The target is methylated-DNA--protein-cysteine methyltransferase.

Target sequence: MYVKAYFSAPIGWFEITGSELGVRTVHYCDKPGEPLKDLPADHPVAVCVSQLEEYFSGKRQAFEVKLDWSGLPEFQKRVWEELLKIPYGKTVSYSDIAERVGDPAAVRAVGMANRSNPWAVVVPCHRVIGKGGELRGYFYGLDTKMKLLRHENPVRFAEQGELF

Starting nanobody, numbered sequentially along its chain: QVQLQESGGGLVQAGGSLRLSCAASRSISSFKAMNWYRQPPGMQRELVATIFIGGSTEYADSVKGRFTISRDRARNTVYLQMNSLKPEDTGVYYCNAASWNVETVGLEEYWGQGTQVTVSS

Folding the sequences together gives this model.
């Protein structure tokens, strides 16, 4: 049912898993598995790989990828839907997201939902940071989070900048 | 079924060193992150060190500069080198690994049984 494809980004390898129902996961990975098989260009996995290539080459700022949301917890889905609204190169706070999902007290739960995001980059949990600019956490490590932020906004997140 | 087995714990004098090992029953390249936790006597378990799939590492403030997490993919083993040990480092040390389940789209965590580290003053 699921097929896998791999994409090499400047920050490392990504594994994309999905079906005709949509992309199920986008994961940063250590090394590639089997290469992309002969998938139709309109297969959700093939579309996702193509758009990730465009994103990392600087030609794409927003994704138009069919995602497979089936069976996912409702609170997490609400968080991830709000993440999709964060523009390229911008950031919001964890408390901003908690307010947007209708529960301002749920800041910790927002952080946990970010950690469980199935679609790295495509659903931009990396764009959620602390109110003081601190990165807080990222499932793939803070170094990876900084690389994504720097890719999207190199002026704000320059290597010589300390506050992120 | 994933099995994690810690070894290398023991009794050591303050200022001494120990190296913990965590052997995995399957390739550690399949895990998104591997962690060391510790549980001091009478206290809650706390995260000590993480090595992420890409090789970057993160540490609790209390151990920075003294502890180093590393891995050996060929041996499916993660290490915790603990230098300049203090009595406060006493506790049961647990290896933890996380992998992604594509069907449930969730993290599955695996835990070792723990190894005792005792640092005498």
């Amino acid at each position: 049912m699921y097929v896998k494809a791999y994409f090499s980004a400047p920050i490392g390898w990504f594994e994309i898993t999905g079906s005709e129902l949509g992309v199920r996961t986008v994961h940063y990975c250590d090394k590639p598995g089997e290469p992309l098989k002969d998938l139709p260009a309109d297969h959700p996995v093939a579309v996702c790989v193509s758009q990730l290539e465009e994103y990392f080459s600087g030609k794409r700022q927003a994704f138009e990828v069919k995602l497979d949301w089936s069976g996912l917890p409702e609170f997490q889905k609400r968080v991830w839907e709000e993440l999709l609204k964060i523009p390229y190169g911008k950031t919001v706070s964890y408390s901003d997201i908690a307010e947007r999902v209708g529960d301002p007290a749920a800041v910790r739960a927002v952080g946990m939902a970010n950690r469980s995001n199935p679609w790295a980059v495509v659903v931009p949990c990396h764009r959620v940071i602390g109110k003081g600019g601190e990165l807080r956490g990222y499932f793939y490590g803070l170094d990876t989070k900084m690389k994504l932020l720097r890719h999207e906004n190199p002026v704000r997140f320059a290597e010589q900048g300390e506050l992120f | 079924q994933v099995q994690l087995q810690e070894s290398g714990g023991g009794l050591v004098q303050a200022g001494g060193s120990l190296r913990l090992s965590c052997a995995a029953s399957r390739s550690i390249s399949s895990f998104k992150a591997m962690n060391w936790y510790r549980q001091p006597p009478g206290m809650q378990r706390e995260l000590v060190a993480t090595i992420f799939i890409g090789g970057s590492t993160e540490y609790a403030d209390s151990v920075k500069g003294r502890f180093t997490i590393s891995r050996d993919r060929a041996r499916n083993t993660v290490y915790l080198q603990m230098n300049s040990l203090k009595p406060e480092d006493t506790g049961v040390y647990y290896c933890n690994a996380a992998s992604w389940n594509v069907e449930t789209v969730g993290l599955e965590e695996y835990w070792g049984q723990g190894t005792q580290v005792t640092v005498s003053s």

All structures and outcomes here are computed predictions, and none has been checked by experiment.

## Positions 53 and 107

What happens if the binder takes two swaps, I to T at position 53 and L to P at position 107? Predicted affinity decreases, so the starting design remains the parent sequence. In CDR2, I53 rests against target Y28, C29 and D30, while L107 in CDR3 meets target F139. The variant cannot be placed reliably on the target. Threonine offers less nonpolar surface and proline restricts the backbone, so either could be responsible.

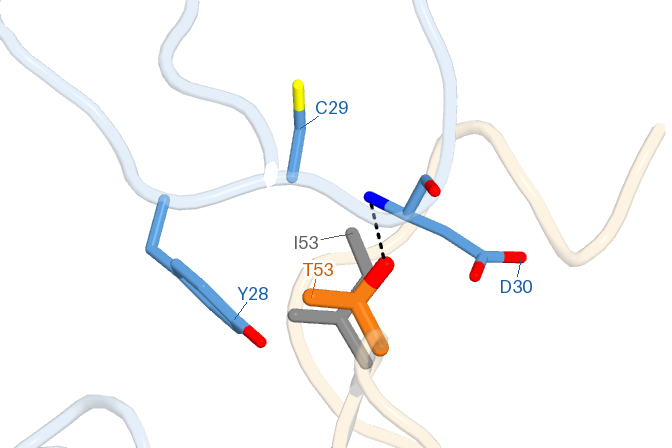
I to T at binder position 53, with the old side chain gray, the new one orange, and target Y28, C29 and D30 blue. These views use one predicted model apiece and draw its polar contacts as dashes; the discussion ignores those that don't recur across predictions.

## Positions 32 and 102

How about K to W at position 32 together with V to I at position 102? This variant is predicted to bind worse and is set aside. Binder K32, in CDR1, lies against target H27 and F139. In CDR3, V102 touches target Y2, T17 and R24, and its backbone hydrogen-bonds to R24. Both swaps add bulk, which suggests crowding, but there is no dependable model of the new contacts.

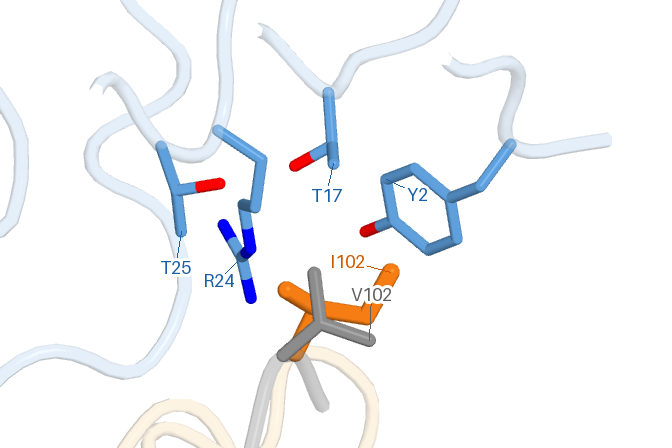
V to I at binder position 102, beside target Y2, T17, R24 and T25.

## Positions 98 and 106

What do A to V at position 98 and G to E at position 106 do in CDR3? Predicted affinity stays about the same, and the parent sequence is retained. Neither original residue contacts the target consistently, and neither does E106. V98 reaches target F139, binder R71 gains a salt bridge to target D30, and binder K32 trades target H27 for Y140. Extra contacts need not add up to a predicted gain.

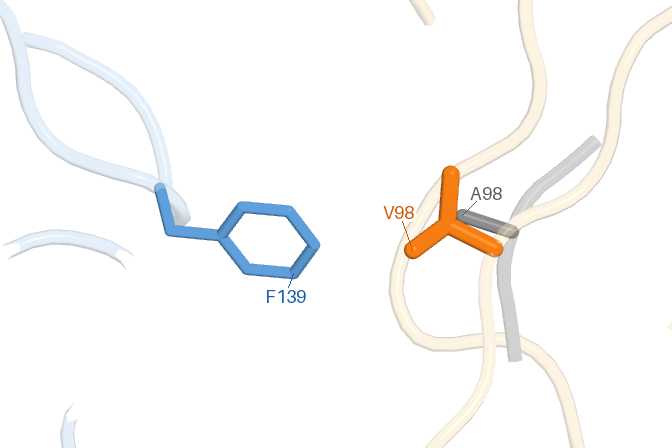
A to V at binder position 98, with target F139.

## Positions 52 and 56

How does CDR2 respond to F to W at position 52 and S to K at position 56? The modelled interaction gets weaker, and both swaps are dropped. Binder F52 lies along target F139, Y140 and G141, while S56 only grazes target Y140 and D143. A lysine might pair with that aspartate, and a larger ring might fit poorly, but the variant's placement is too uncertain to show either.

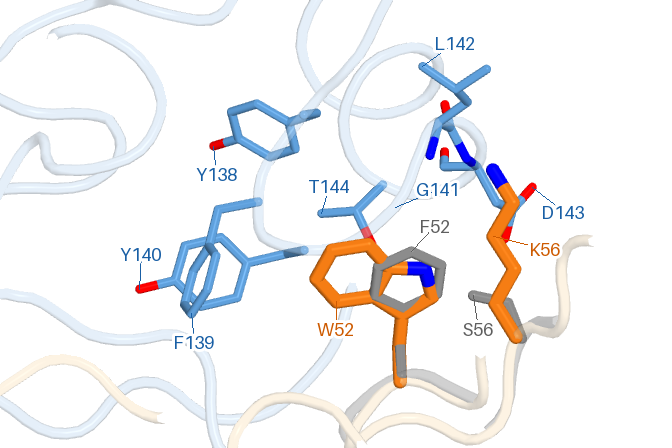
F to W at position 52 and S to K at position 56, overlaid on the parent sequence's pose beside target Y138 through T144.

## Position 102

What would you expect from V to W at position 102 alone? The variant is expected to be a weaker binder, so valine stays. No trustworthy binding arrangement emerges with tryptophan. The space by target Y2, T17 and R24 may suit only a compact side chain, a reading consistent with the earlier variant carrying isoleucine here.

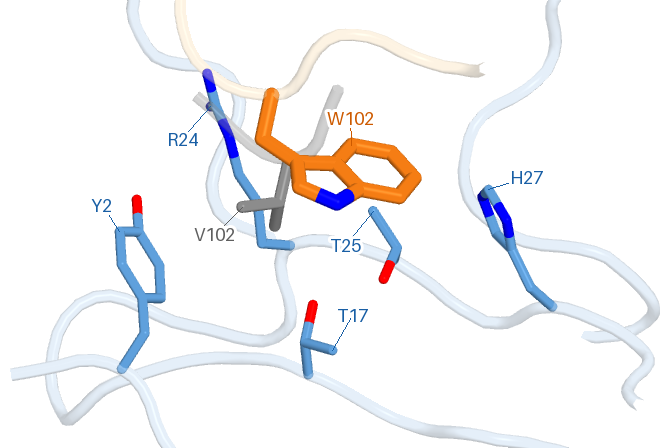
V to W at binder position 102, among target Y2, T17, R24, T25 and H27.

## Position 104

Does T to V at position 104 make a difference? Predicted affinity decreases, and threonine is kept. This CDR3 residue merely brushes target L72, and the variant has no reliable docked structure, so the contacts do not explain the result. Valine has a methyl where threonine has a hydroxyl, and that polar group may matter to the loop's shape or hydration.

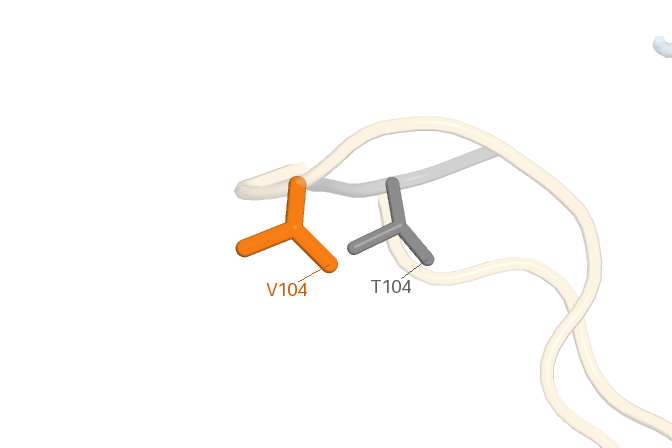
T to V at binder position 104, with no target residue near enough to draw.

## Positions 52 and 109

What follows from F to S at position 52 with E to D at position 109? The variant is predicted to bind worse and is discarded. Binder E109, in CDR3, has no lasting target contact, whereas F52 covers target F139, Y140 and G141. Losing that ring is the likelier cause, although the swaps are not separated and the new contacts are uncertain.

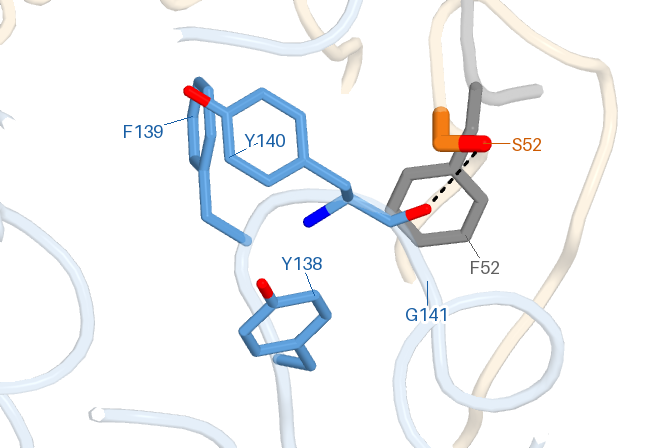
F to S at binder position 52, facing target Y138, F139, Y140 and G141.

## Positions 58, 100 and 102

What if we combine E to W at position 58, W to S at position 100 and V to K at position 102? The modelled interaction gets weaker, leaving the parent sequence unchanged. Binder E58, in CDR2, hydrogen-bonds to the backbone of target L142. In CDR3, W100 hydrogen-bonds to target H27 and also touches S116, N117, P118 and F139. Serine could hardly cover that surface, and lysine at 102 would bring positive charge near target R24. With no settled placement for the variant, these remain possibilities.

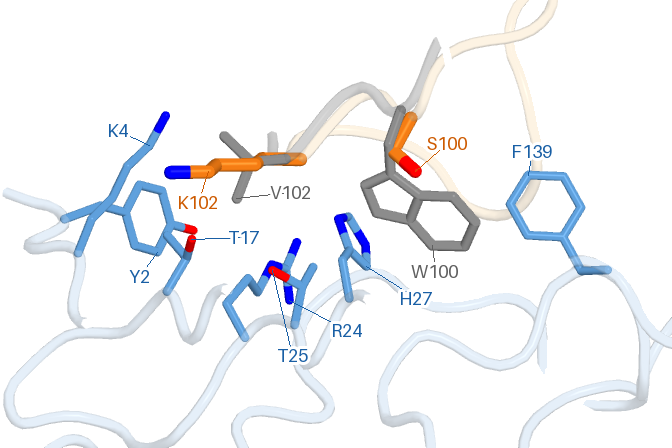
W to S at position 100 and V to K at position 102, overlaid on the parent sequence's pose near target Y2, R24, H27 and F139.

## Position 58

And E to Y at position 58, by itself? Predicted affinity decreases, so glutamate stays. Its carboxylate is well suited to accepting a hydrogen bond from the backbone of target L142. The tyrosine variant cannot be positioned with confidence, but a bulky aromatic residue plausibly fails to reproduce that bond, as may also be true of the tryptophan tried here.

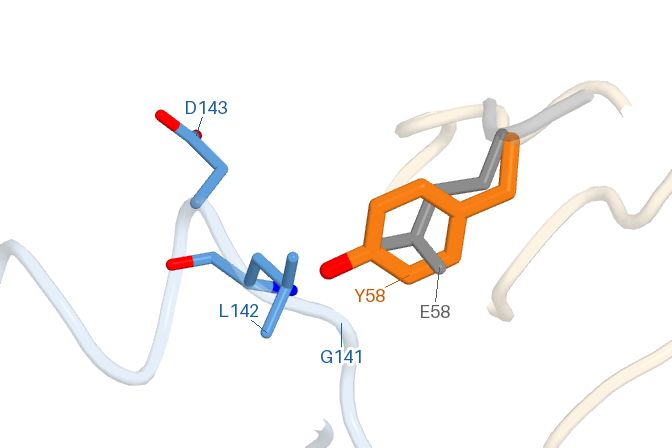
E to Y at binder position 58, overlaid on the parent sequence's pose with target G141, L142 and D143.

## Position 54

What does G to L at position 54 do? Predicted affinity increases greatly, and this variant becomes the parent sequence. The CDR2 glycine scarcely reaches target Y28, whereas leucine settles against it, probably burying nonpolar surface on the ring. Elsewhere, binder K32, R73 and A98 gain contact with target Y140, D30 and F139, respectively. Binder W100 loses its hydrogen bond to target H27 and its contact with N117, apparently an affordable cost.

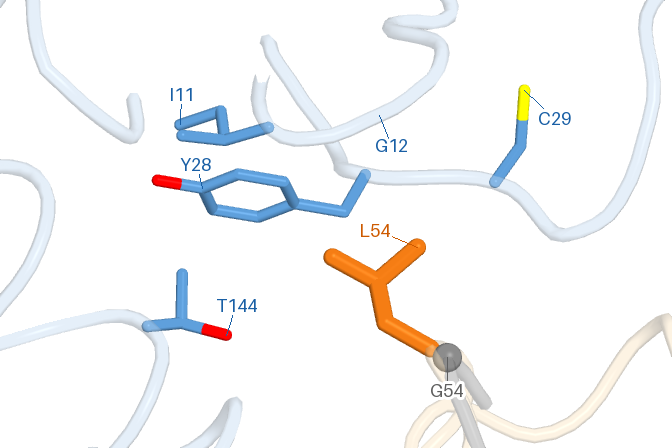
G to L at binder position 54, with target I11, G12, Y28, C29 and T144.

## Positions 29 and 100

With L54 in place, how do S to K at position 29 and W to F at position 100 fare? The variant is expected to be a weaker binder and is not kept. In CDR1, S29 hydrogen-bonds to target D30. Lysine loses that bond and sits near target K31, where the like charges may repel, and binder R73 also loses its packing against D30. F100 keeps target H27, S116 and P118 while exchanging T25 for N117. The lysine looks more suspect, but it is not tested alone.

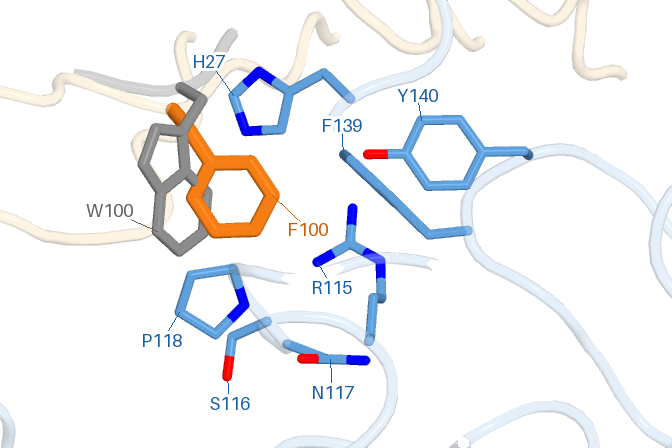
W to F at binder position 100, surrounded by target H27, R115 through P118, F139 and Y140.

## Positions 53 and 107 again

What comes of I to V at position 53 and L to I at position 107? The modelled interaction gets much stronger, and both swaps enter the parent sequence. V53 keeps target Y28, C29 and D30 but gives up Y140 in this model. I107 retains leucine's contacts with target S116 and F139 and adds R115. Unlike the earlier threonine and proline, both residues preserve a branched hydrocarbon side chain, so a finer fit is a reasonable inference. Neither can claim the credit alone.

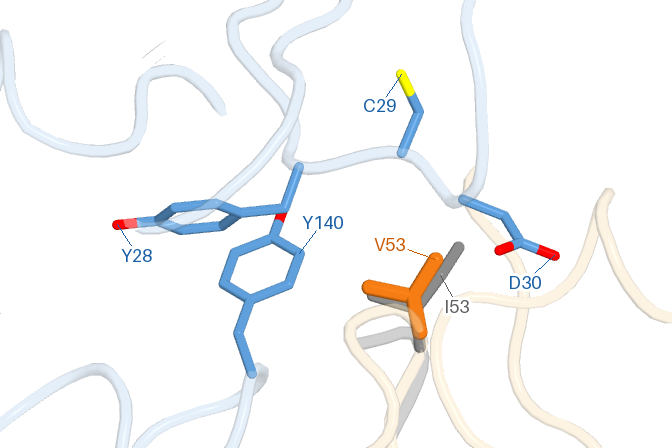
I to V at binder position 53, next to target Y28, C29, D30 and Y140.

## Positions 29, 98 and 107

Where do S to A at position 29, A to G at position 98 and I to F at position 107 take us? Predicted affinity decreases sharply, and none is carried forward. A29 still touches target D30 but lacks the hydroxyl for the hydrogen bond. G98 no longer holds target F139, and F107 keeps F139 while losing target R115 and S116. Binder V53 regains target Y140, but that seems too little to offset losses at every swapped position.

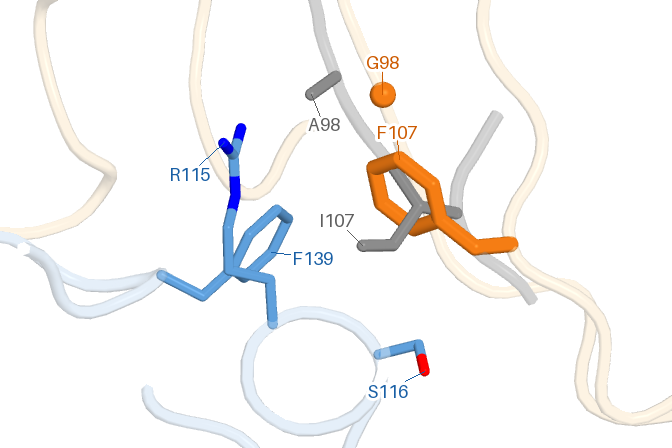
I to F at binder position 107 and A to G at position 98, with target R115, S116 and F139.

## Positions 32, 52 and 53

What is your guess for K to I at position 32, F to Q at position 52 and V to K at position 53? This variant is predicted to bind far worse, so the parent sequence stands. Binder K32 touches target H27, F139 and Y140 and hydrogen-bonds to the backbone of Y28, which an isoleucine side chain cannot do. The other swaps put polar groups where nonpolar side chains meet the target's aromatic residues. Any of these could contribute, and no credible bound arrangement is available to distinguish them.

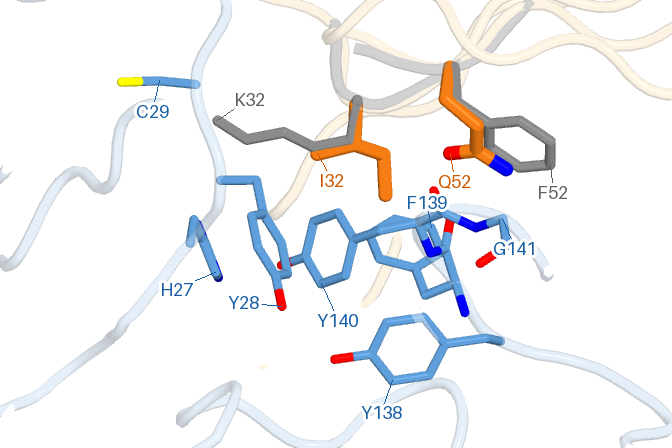
F to Q at position 52 and K to I at position 32, overlaid on the parent sequence's pose near target H27, Y28, F139 and Y140.

## Position 53

How does V to A at position 53 turn out? The modelled interaction gets much weaker, and valine is retained. Alanine touches only target C29, losing Y28 and D30. Binder A98 and I107 also lose target F139 and R115, respectively. A new contact from binder S29 to target K31 and a backbone hydrogen bond from V102 to target R24 do not compensate. Alanine is probably too small to fill this site.

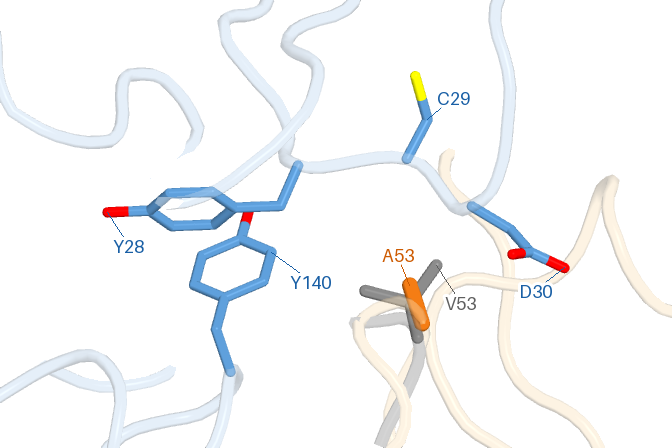
V to A at binder position 53, with target Y28, C29, D30 and Y140.

## Positions 32, 33 and 100

What about K to H at position 32, A to I at position 33 and W to H at position 100? The variant is predicted to bind better and becomes the parent sequence. H32 keeps target H27, F139 and Y140, though the hydrogen bond to Y28 goes. In CDR1, I33 reaches target F139 where alanine made no regular contact, while binder A98 lets go of it. H100 keeps target H27 and S116, gives up T25, N117 and P118, and gains F139 and a hydrogen bond to the backbone of R115. Closer packing around F139 and the new bond may explain the gain, which belongs to the swaps as a group.

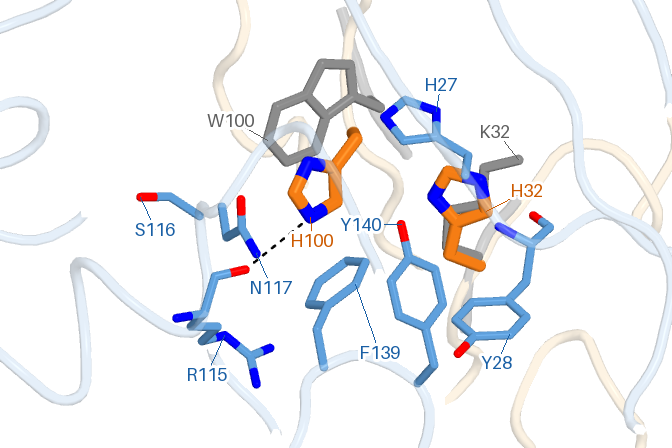
W to H at binder position 100 and K to H at position 32, near target H27, Y28, R115, S116, F139 and Y140.

## What the target wants

That variant is the best overall, and is expected to be a far stronger binder than the starting nanobody. It carries H32, I33, V53, L54, H100 and I107.

Final sequence: QVQLQESGGGLVQAGGSLRLSCAASRSISSFHIMNWYRQPPGMQRELVATIFVLGSTEYADSVKGRFTISRDRARNTVYLQMNSLKPEDTGVYYCNAASHNVETVGIEEYWGQGTQVTVSS

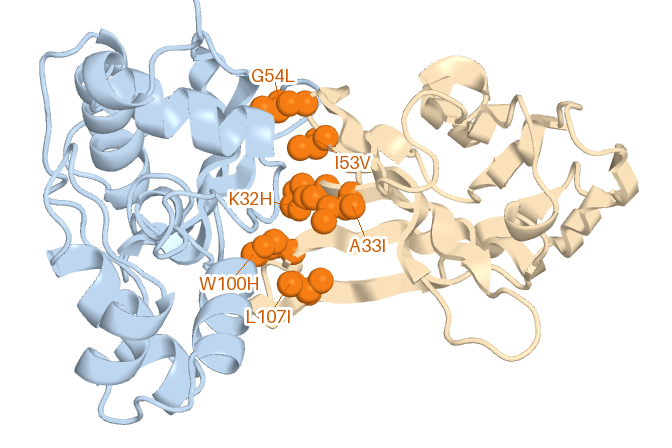
The whole final complex, with the target pale blue, the binder pale orange, and side chains that differ from the start as orange spheres.

The predictions favor close packing around the target's aromatic residues. Target F139 is surrounded by rings at binder positions 32, 52 and 100 and by isoleucines at 33 and 107. Target Y28 favors branched nonpolar neighbors: leucine at 54, the only gain traced to a single swap, and valine at 53. At another patch, a compact valine at binder position 102 meets target Y2, T17 and T25.

The favored polar residues have specific partners. Target D30 takes a hydrogen bond from binder S29 and salt bridges from framework R71 and R73, while binder E58 and H100 bond to the target backbone at L142 and R115.

Single swaps argue against alanine at 53, tyrosine at 58, tryptophan at 102 and valine at 104. With less certainty, because the swaps come in groups, the predictions also favor keeping F52 and S29, avoiding positive charge beside target K31, and avoiding proline or phenylalanine at binder position 107.